# A Minibinder Against the PH Domain of lvsD

Our target is the BEACH-type PH domain of lvsD, from Dictyostelium discoideum: NKNIKLEFSTQGEIIKPMSVIRIKLQIFTDRLILTSNLIQEDDCIPPKYLKDREYEIKKIIGVQCRRYLLSPTALEFFFIDRKSLLVNFPRGSICAQILKLIG

Our starting binder has 94 residues: SEGLLKELTSRVEKAKSRLEEIIKTAEDFLKKYKTPKAKFIKFTIKQALNMKSRLMKQANKNIASGNLKDLKEIAGQFEAFVERIKNKFKELMQ

Co-folded model of the target and the binder:
């Protein structure tokens, strides 16, 4: 609770096989928080895509650079519970910045 | 070669047309029937339209540049997406 601060913030997208969900990714000293970017005019978004996601950095066991639609702009996060999360970013330089902060 | 470029361009346009047909079917379904899955179908339509736009943008870029390796990859991704979204709509509309 003491030395936790916001280190980095960026726009991004969670990539799933059938959906792309716009989010804001915030990196704090000890965790990542992904907040859904809701378009208030879009009433068709199912509730499960509206939830915020929080991940402790210490539970990330791997991060891989990935291509999304041929662009080297995505990171796949692997967690201790064997789950993964694929996030695409506006530019590859953002991927490098995140890797520096987490690695 | 120009022959492979034409073939791959045709694959992309066919995939686009198939996707448009699938979306139209889902839109017509929503007009005709009330379903507890209507919100999911609407969301899936929006996602399919967004992905069509993204895939076409990448395809057109590679057609213009003549990058046959990347165009082949995008064509395959487009075709795979069409199959996945077809199956998702089949599930949602049954």
């Amino acid at each position: 609770n003491k030395n936790i601060k916001l280190e980095f913030s960026t726009q991004g997208e969670i990539i799933k096989p059938m959906s792309v969900i716009r989010i804001k990714l915030q990196i704090f000293t000890d965790r990542l928080i992904l907040t859904s970017n809701l378009i208030q005019e879009d009433d068709c978004i199912p509730p499960k895509y509206l939830k915020d996601r929080e991940y402790e950095i210490k539970k990330i066991i791997g991060v891989q650079c990935r291509r999304y639609l041929l662009s080297p702009t995505a990171l796949e996060f692997f967690f201790i519970d064997r789950k993964s999360l694929l996030v695409n970013f506006p530019r590859g330089s953002i991927c490098a910045q995140i890797l520096k902060l987490i690695g | 070669s120009e022959g492979l470029l034409k073939e791959l361009t045709s694959r992309v346009e066919k995939a686009k047309s198939r996707l448009e047909e699938i979306i139209k079917t889902a839109e017509d379904f929503l007009k005709k029937y009330k379903t507890p899955k209507a919100k999911f179908i609407k969301f899936t339509i929006k996602q399919a339209l967004n992905m069509k736009s993204r895939l076409m943008k990448q395809a057109n870029k590679n057609i213009a540049s003549g990058n046959l390796k990347d165009l082949k990859e995008i064509a395959g991704q487009f075709e795979a997406f069409v199959e996945r979204i077809k199956n998702k709509f089949k599930e949602l509309m049954q």

Helices 2 and 3 of the binder face three parts of the target: the strands and loop from Glu13 to Ile21, the loop and helix from Asp42 to Tyr49, and the loop from Arg67 to Leu70. Every structure and outcome here comes from a model's prediction of the interface, and nothing is measured.

Each mutant is built on the best design so far, the incumbent, and compared with it. Its changes carry forward only if it takes over.

## Around the target's Met18 and Leu70

We begin on helix 3, with phenylalanine 81 to tyrosine. The predicted interface is plausibly a little more stable. The old ring grazes the target's Pro17, and the new one, with its added hydroxyl, also brushes Met18. Such light contacts explain little, but Tyr81 stays.

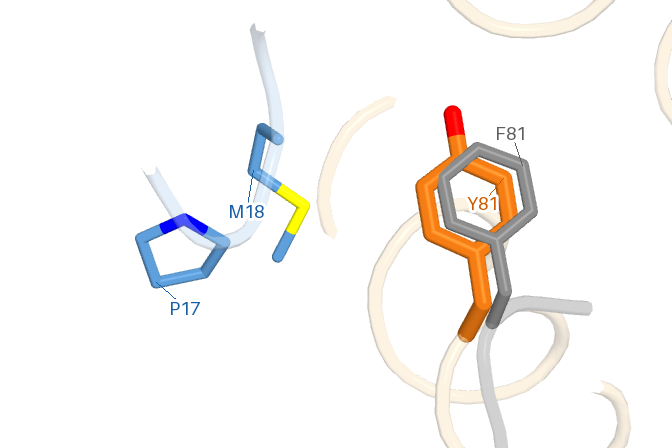
Phenylalanine 81 to tyrosine beside Pro17 and Met18, with the old side chain gray, the new one orange and target residues blue. These views use one predicted model apiece and draw its polar contacts as dashes; some don't hold up in repeat predictions, and the text doesn't count them.

Next come glutamine 58 to valine and arginine 84 to leucine. Predicted affinity improves, and both carry forward. On helix 2, Val58 rests against the target's Leu70, which glutamine only skimmed. On helix 3, Leu84 takes over arginine's contact with the target's Met18. Both put a nonpolar side chain against a nonpolar partner, so either could be responsible.

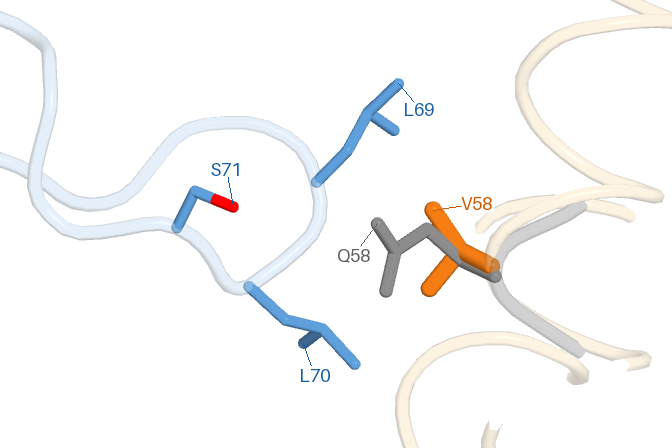
Glutamine 58 to valine, with the target's Leu69, Leu70 and Ser71.

## Helix 2 and the target's Asp42 to Tyr49

Now take phenylalanine 40 to glutamate. Predicted binding moves upward, giving us a new incumbent. Phenylalanine lay against the target's Pro46, whereas glutamate forms a salt bridge with its Lys48 and both touches and hydrogen-bonds to its Tyr49. This polar spot seems to suit an acid better than an aromatic ring.

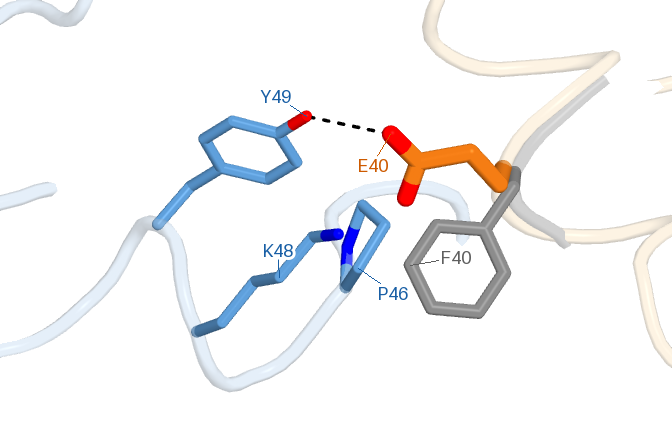
Phenylalanine 40 to glutamate, with the target's Pro46, Lys48 and Tyr49.

What about lysine 46 to tyrosine with valine 58 to methionine? Put simply, this mutant is predicted to stick far less tightly. Position 46 trades a salt bridge with the target's Asp42 for a hydrogen bond to its Arg22. Met58 gives up the target's Leu70 and only grazes Leu69. Lost charge pairing, lost packing or both may be the cause.

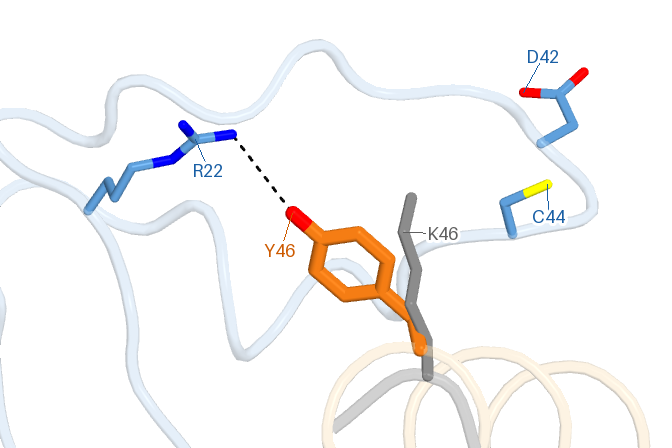
Lysine 46 to tyrosine, with the target's Arg22, Asp42 and Cys44.

## The target's Leu69 and Pro17 loops

On helix 3, we have glutamine 77 to leucine. Predicted recognition of the target is essentially intact. Glutamine skims the target's Leu69 and Leu70, and leucine skims only Leu69, so the new nonpolar surface apparently finds little to cover.

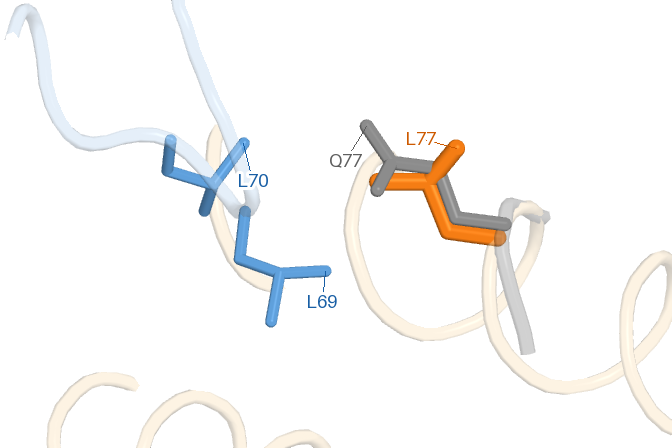
Glutamine 77 to leucine, with the target's Leu69 and Leu70.

The next mutant pairs arginine 54 to lysine with isoleucine 85 to alanine. According to the prediction, it binds much like the incumbent. On helix 2, lysine keeps the salt bridge to the target's Glu13 and the contact with Leu69, but loses the hydrogen bond to Tyr68. On helix 3, the smaller alanine still reaches the target's Met18.

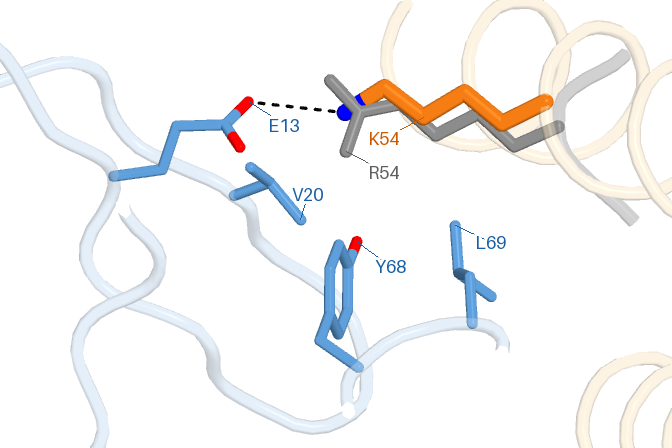
Arginine 54 to lysine, with the target's Glu13, Tyr68 and Leu69.

After tyrosine 81 to leucine, the modelled interface is plausibly as stable as before. Either side chain only brushes the target's Pro17, which suggests that a ring is optional here.

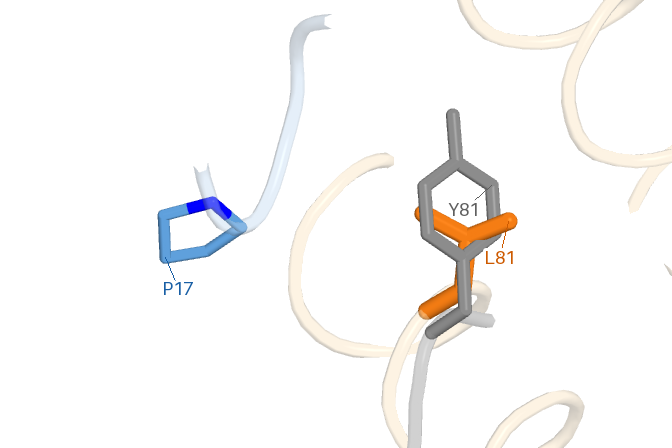
Tyrosine 81 to leucine, with the target's Pro17.

## Around the target's Cys44 and Pro46

Consider lysine 39 to methionine on helix 2, with aspartate 70 to phenylalanine on helix 3. Computed affinity holds about level. Met39 keeps the target's Cys44 and Pro46 but lets go of Ile45, while Phe70 meets the target's Leu70 as aspartate did. Greasier side chains seem to add little at these positions.

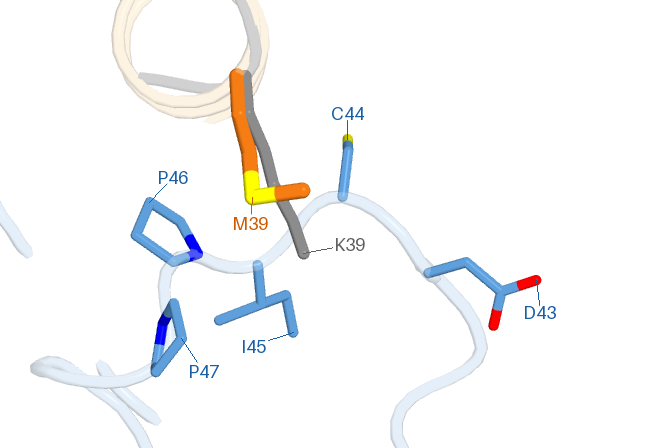
Lysine 39 to methionine, with the target's Cys44, Ile45 and Pro46.

With lysine 39 to valine and glutamate 40 to valine, predicted binding shows no clear movement. Val39 still touches the target's Cys44 and Pro46, but Val40 loses the links to its Lys48 and Tyr49. The contacts don't explain why that costs so little. Perhaps the earlier gain at position 40 owes something to removing phenylalanine, or perhaps Val39 compensates.

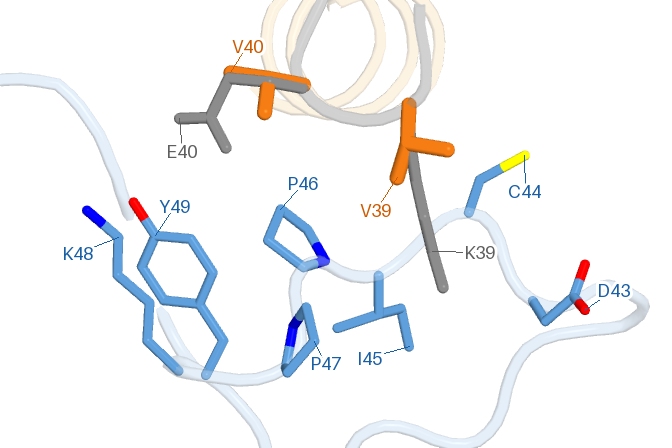
Lysine 39 and glutamate 40 to valine, with the target's Cys44, Pro46, Lys48 and Tyr49.

## The target's Met18 and Asp43

Now we combine serine 53 to aspartate with isoleucine 85 to alanine. The binder is expected to stick slightly more tightly, and this mutant becomes the incumbent. Position 53, on helix 2, has no lasting target contact before or after. Ala85 keeps the target's Met18, and the binder's Tyr81 now settles against it too. That also happened when Ala85 came with Lys54, without a gain, so the cause remains unclear.

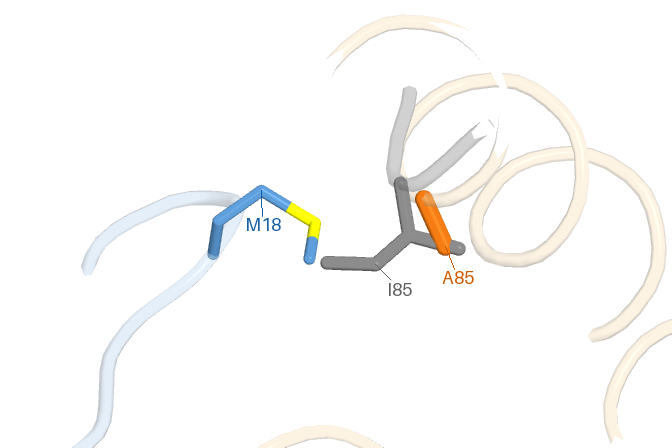
Isoleucine 85 to alanine, with the target's Met18.

In the lysine 46 to arginine mutant, modelled recognition is about the same. The incumbent's lysine forms a salt bridge with the target's Asp43, while arginine leans on its Cys44 instead. That particular bridge looks dispensable.

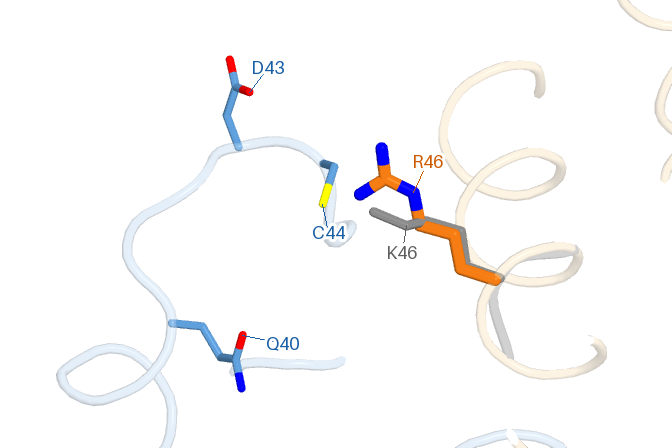
Lysine 46 to arginine, with the target's Gln40, Asp43 and Cys44.

Then comes leucine 84 to valine, predicted to bind about as well as the incumbent. Valine keeps the target's Met18 and adds Pro17, so a shorter nonpolar side chain seems sufficient.

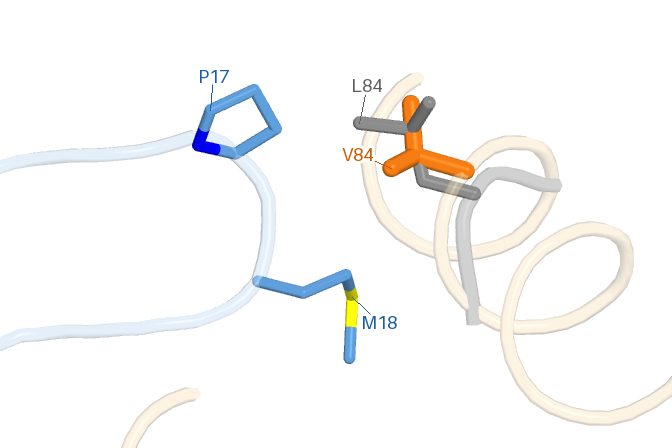
Leucine 84 to valine, with the target's Pro17 and Met18.

## Helix 2 and the target's Ser19

After phenylalanine 43 to glutamine and alanine 85 to tyrosine, the computed interface is plausibly far less stable. The binder's Phe43 spans two stretches of the target, touching Ser19 and Ile21 in one and Ile45, Pro46 and Tyr49 in the other. Glutamine moves to the target's Asp43 and Cys44, and the binder's Glu40 loses its polar links. Tyr85 adds a hydrogen bond to the target's Met18 backbone. Losing Phe43 is a likely cause, though the added bulk at 85 may contribute.

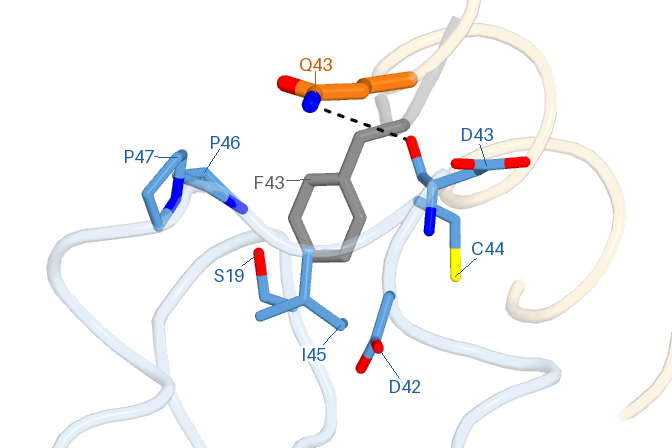
Phenylalanine 43 to glutamine, with the target's Ser19, Asp43, Cys44, Ile45 and Pro46.

Next are glutamine 47 to leucine and leucine 55 to methionine. Predicted affinity worsens sharply. Leu47 still meets the target's Ser19, but its side chain cannot make glutamine's hydrogen bond to the Val20 backbone. The binder's Glu40 and Phe43 lose contacts too. Position 55 only grazes the target's Leu69 either way, so suspicion falls on 47, although the changes are not separated.

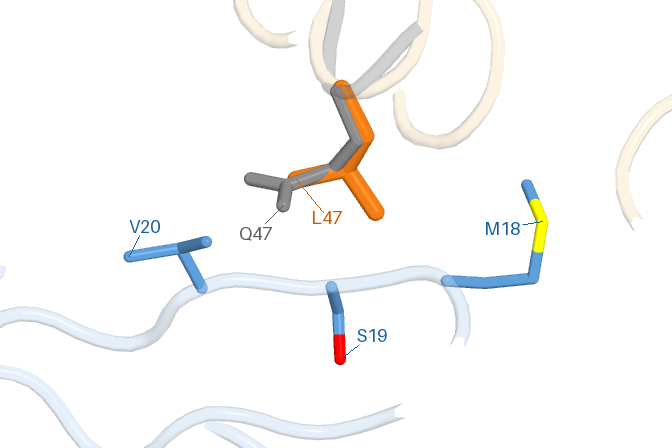
Glutamine 47 to leucine, with the target's Met18, Ser19 and Val20.

For phenylalanine 43 to valine with lysine 46 to arginine, predicted binding heads downward. Neither new side chain holds a steady contact with the target, and the binder's Glu40 again loses its polar links. Since Arg46 alone is tolerated, the likely problem is valine, which is nonpolar but presumably too short to replace the ring.

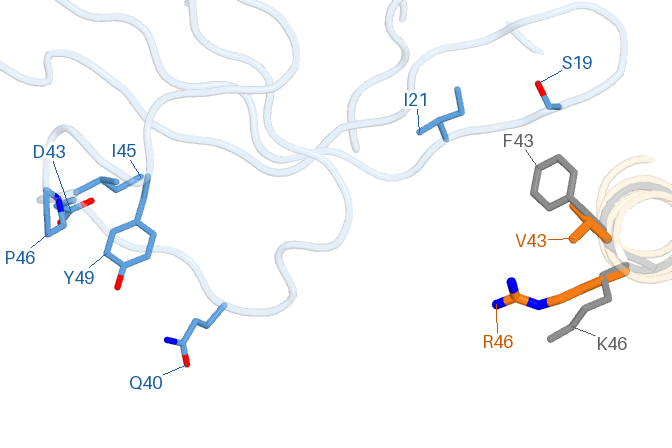
Phenylalanine 43 to valine and lysine 46 to arginine, with the target's Ser19, Ile21, Asp43, Ile45 and Tyr49.

## From the target's Leu70 back to Cys44

On helix 3, aspartate 70 to tryptophan is expected to leave the binder sticking much as before. Both residues lie against the target's Leu70, and the large ring picks up no new partner.

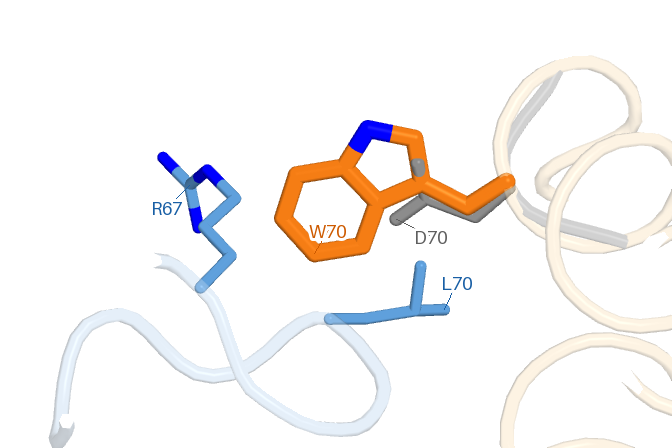
Aspartate 70 to tryptophan, with the target's Arg67 and Leu70.

With lysine 34 to asparagine, predicted recognition is essentially unchanged. This position sits in a binder loop, where neither residue keeps contact with the target.

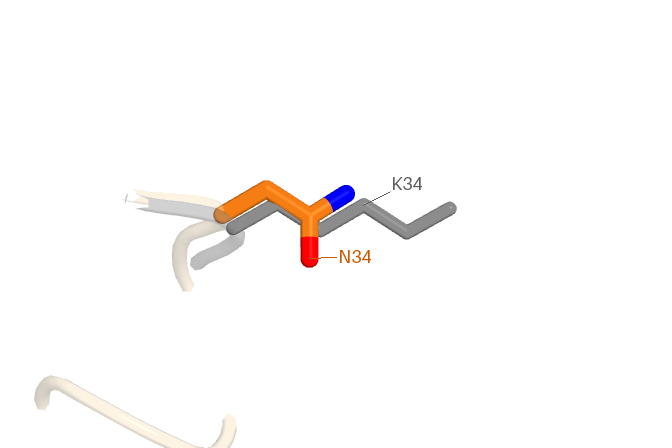
Lysine 34 to asparagine, with no target residue near enough to draw.

Now take phenylalanine 43 to threonine with lysine 46 to arginine. According to the prediction, this mutant binds far worse than the incumbent. Threonine exchanges the ring's broad packing for contact with the target's Cys44, including a backbone hydrogen bond. Arg46 forms salt bridges with the target's Asp42 and Asp43, yet the binder's Glu40 and Gln47 lose their hydrogen bonds. New polar contacts apparently cannot make up for the missing ring.

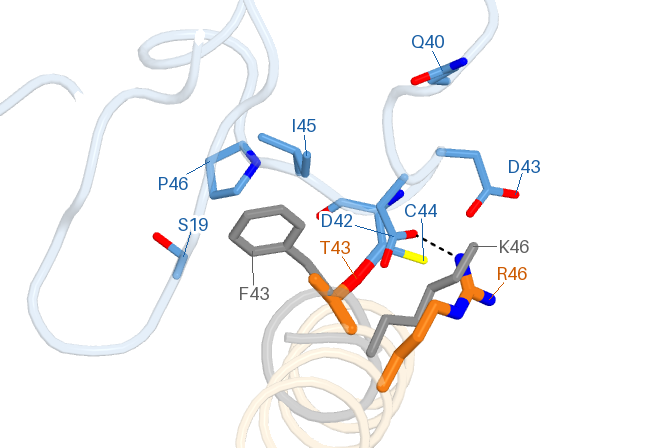
Phenylalanine 43 to threonine and lysine 46 to arginine, with the target's Ser19, Asp42, Asp43 and Cys44.

## The whole interface

The best design overall carries Glu40, Asp53, Val58, Tyr81, Leu84 and Ala85. It is predicted to bind far better than the start, and its interface is modelled with confidence.

Here is its sequence: SEGLLKELTSRVEKAKSRLEEIIKTAEDFLKKYKTPKAKEIKFTIKQALNMKDRLMKVANKNIASGNLKDLKEIAGQFEAYVELAKNKFKELMQ

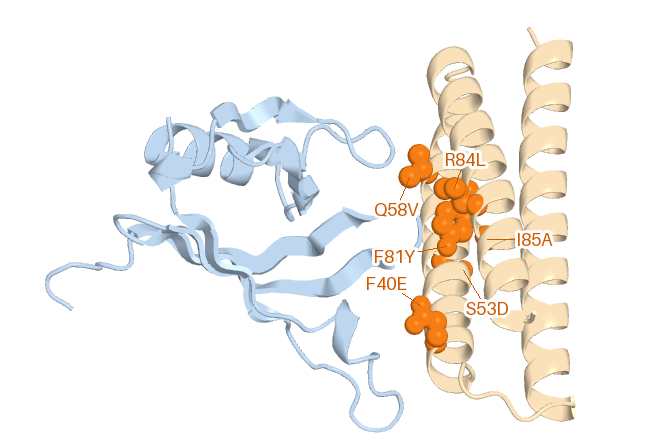
The final complex, with the target pale blue, the binder pale orange and side chains that differ from the start as orange spheres.

So what does this target want? On the binder's helix 2, the predictions favor phenylalanine at 43, spanning the target's Ser19 strand and Pro46 loop, and glutamine at 47, hydrogen-bonding to the target's Val20 backbone. They prefer glutamate to phenylalanine at 40, opposite the target's Lys48 and Tyr49, though valine is tolerated alongside Val39. Binder positions 46 and 54 face target acids and appear to accept either lysine or arginine.

The favored design also covers the target's Leu70 with Val58 and Ile74, and its Met18 with Tyr81, Leu84 and Ala85. Modest nonpolar side chains seem enough there, and greasier residues at binder positions 39, 70 and 77 bring no predicted gain. Tyr46 with Met58, and Leu47 with Met55, are pairs to avoid. Above all, the predictions disfavor every mutant that trades the binder's Phe43 for something smaller or more polar.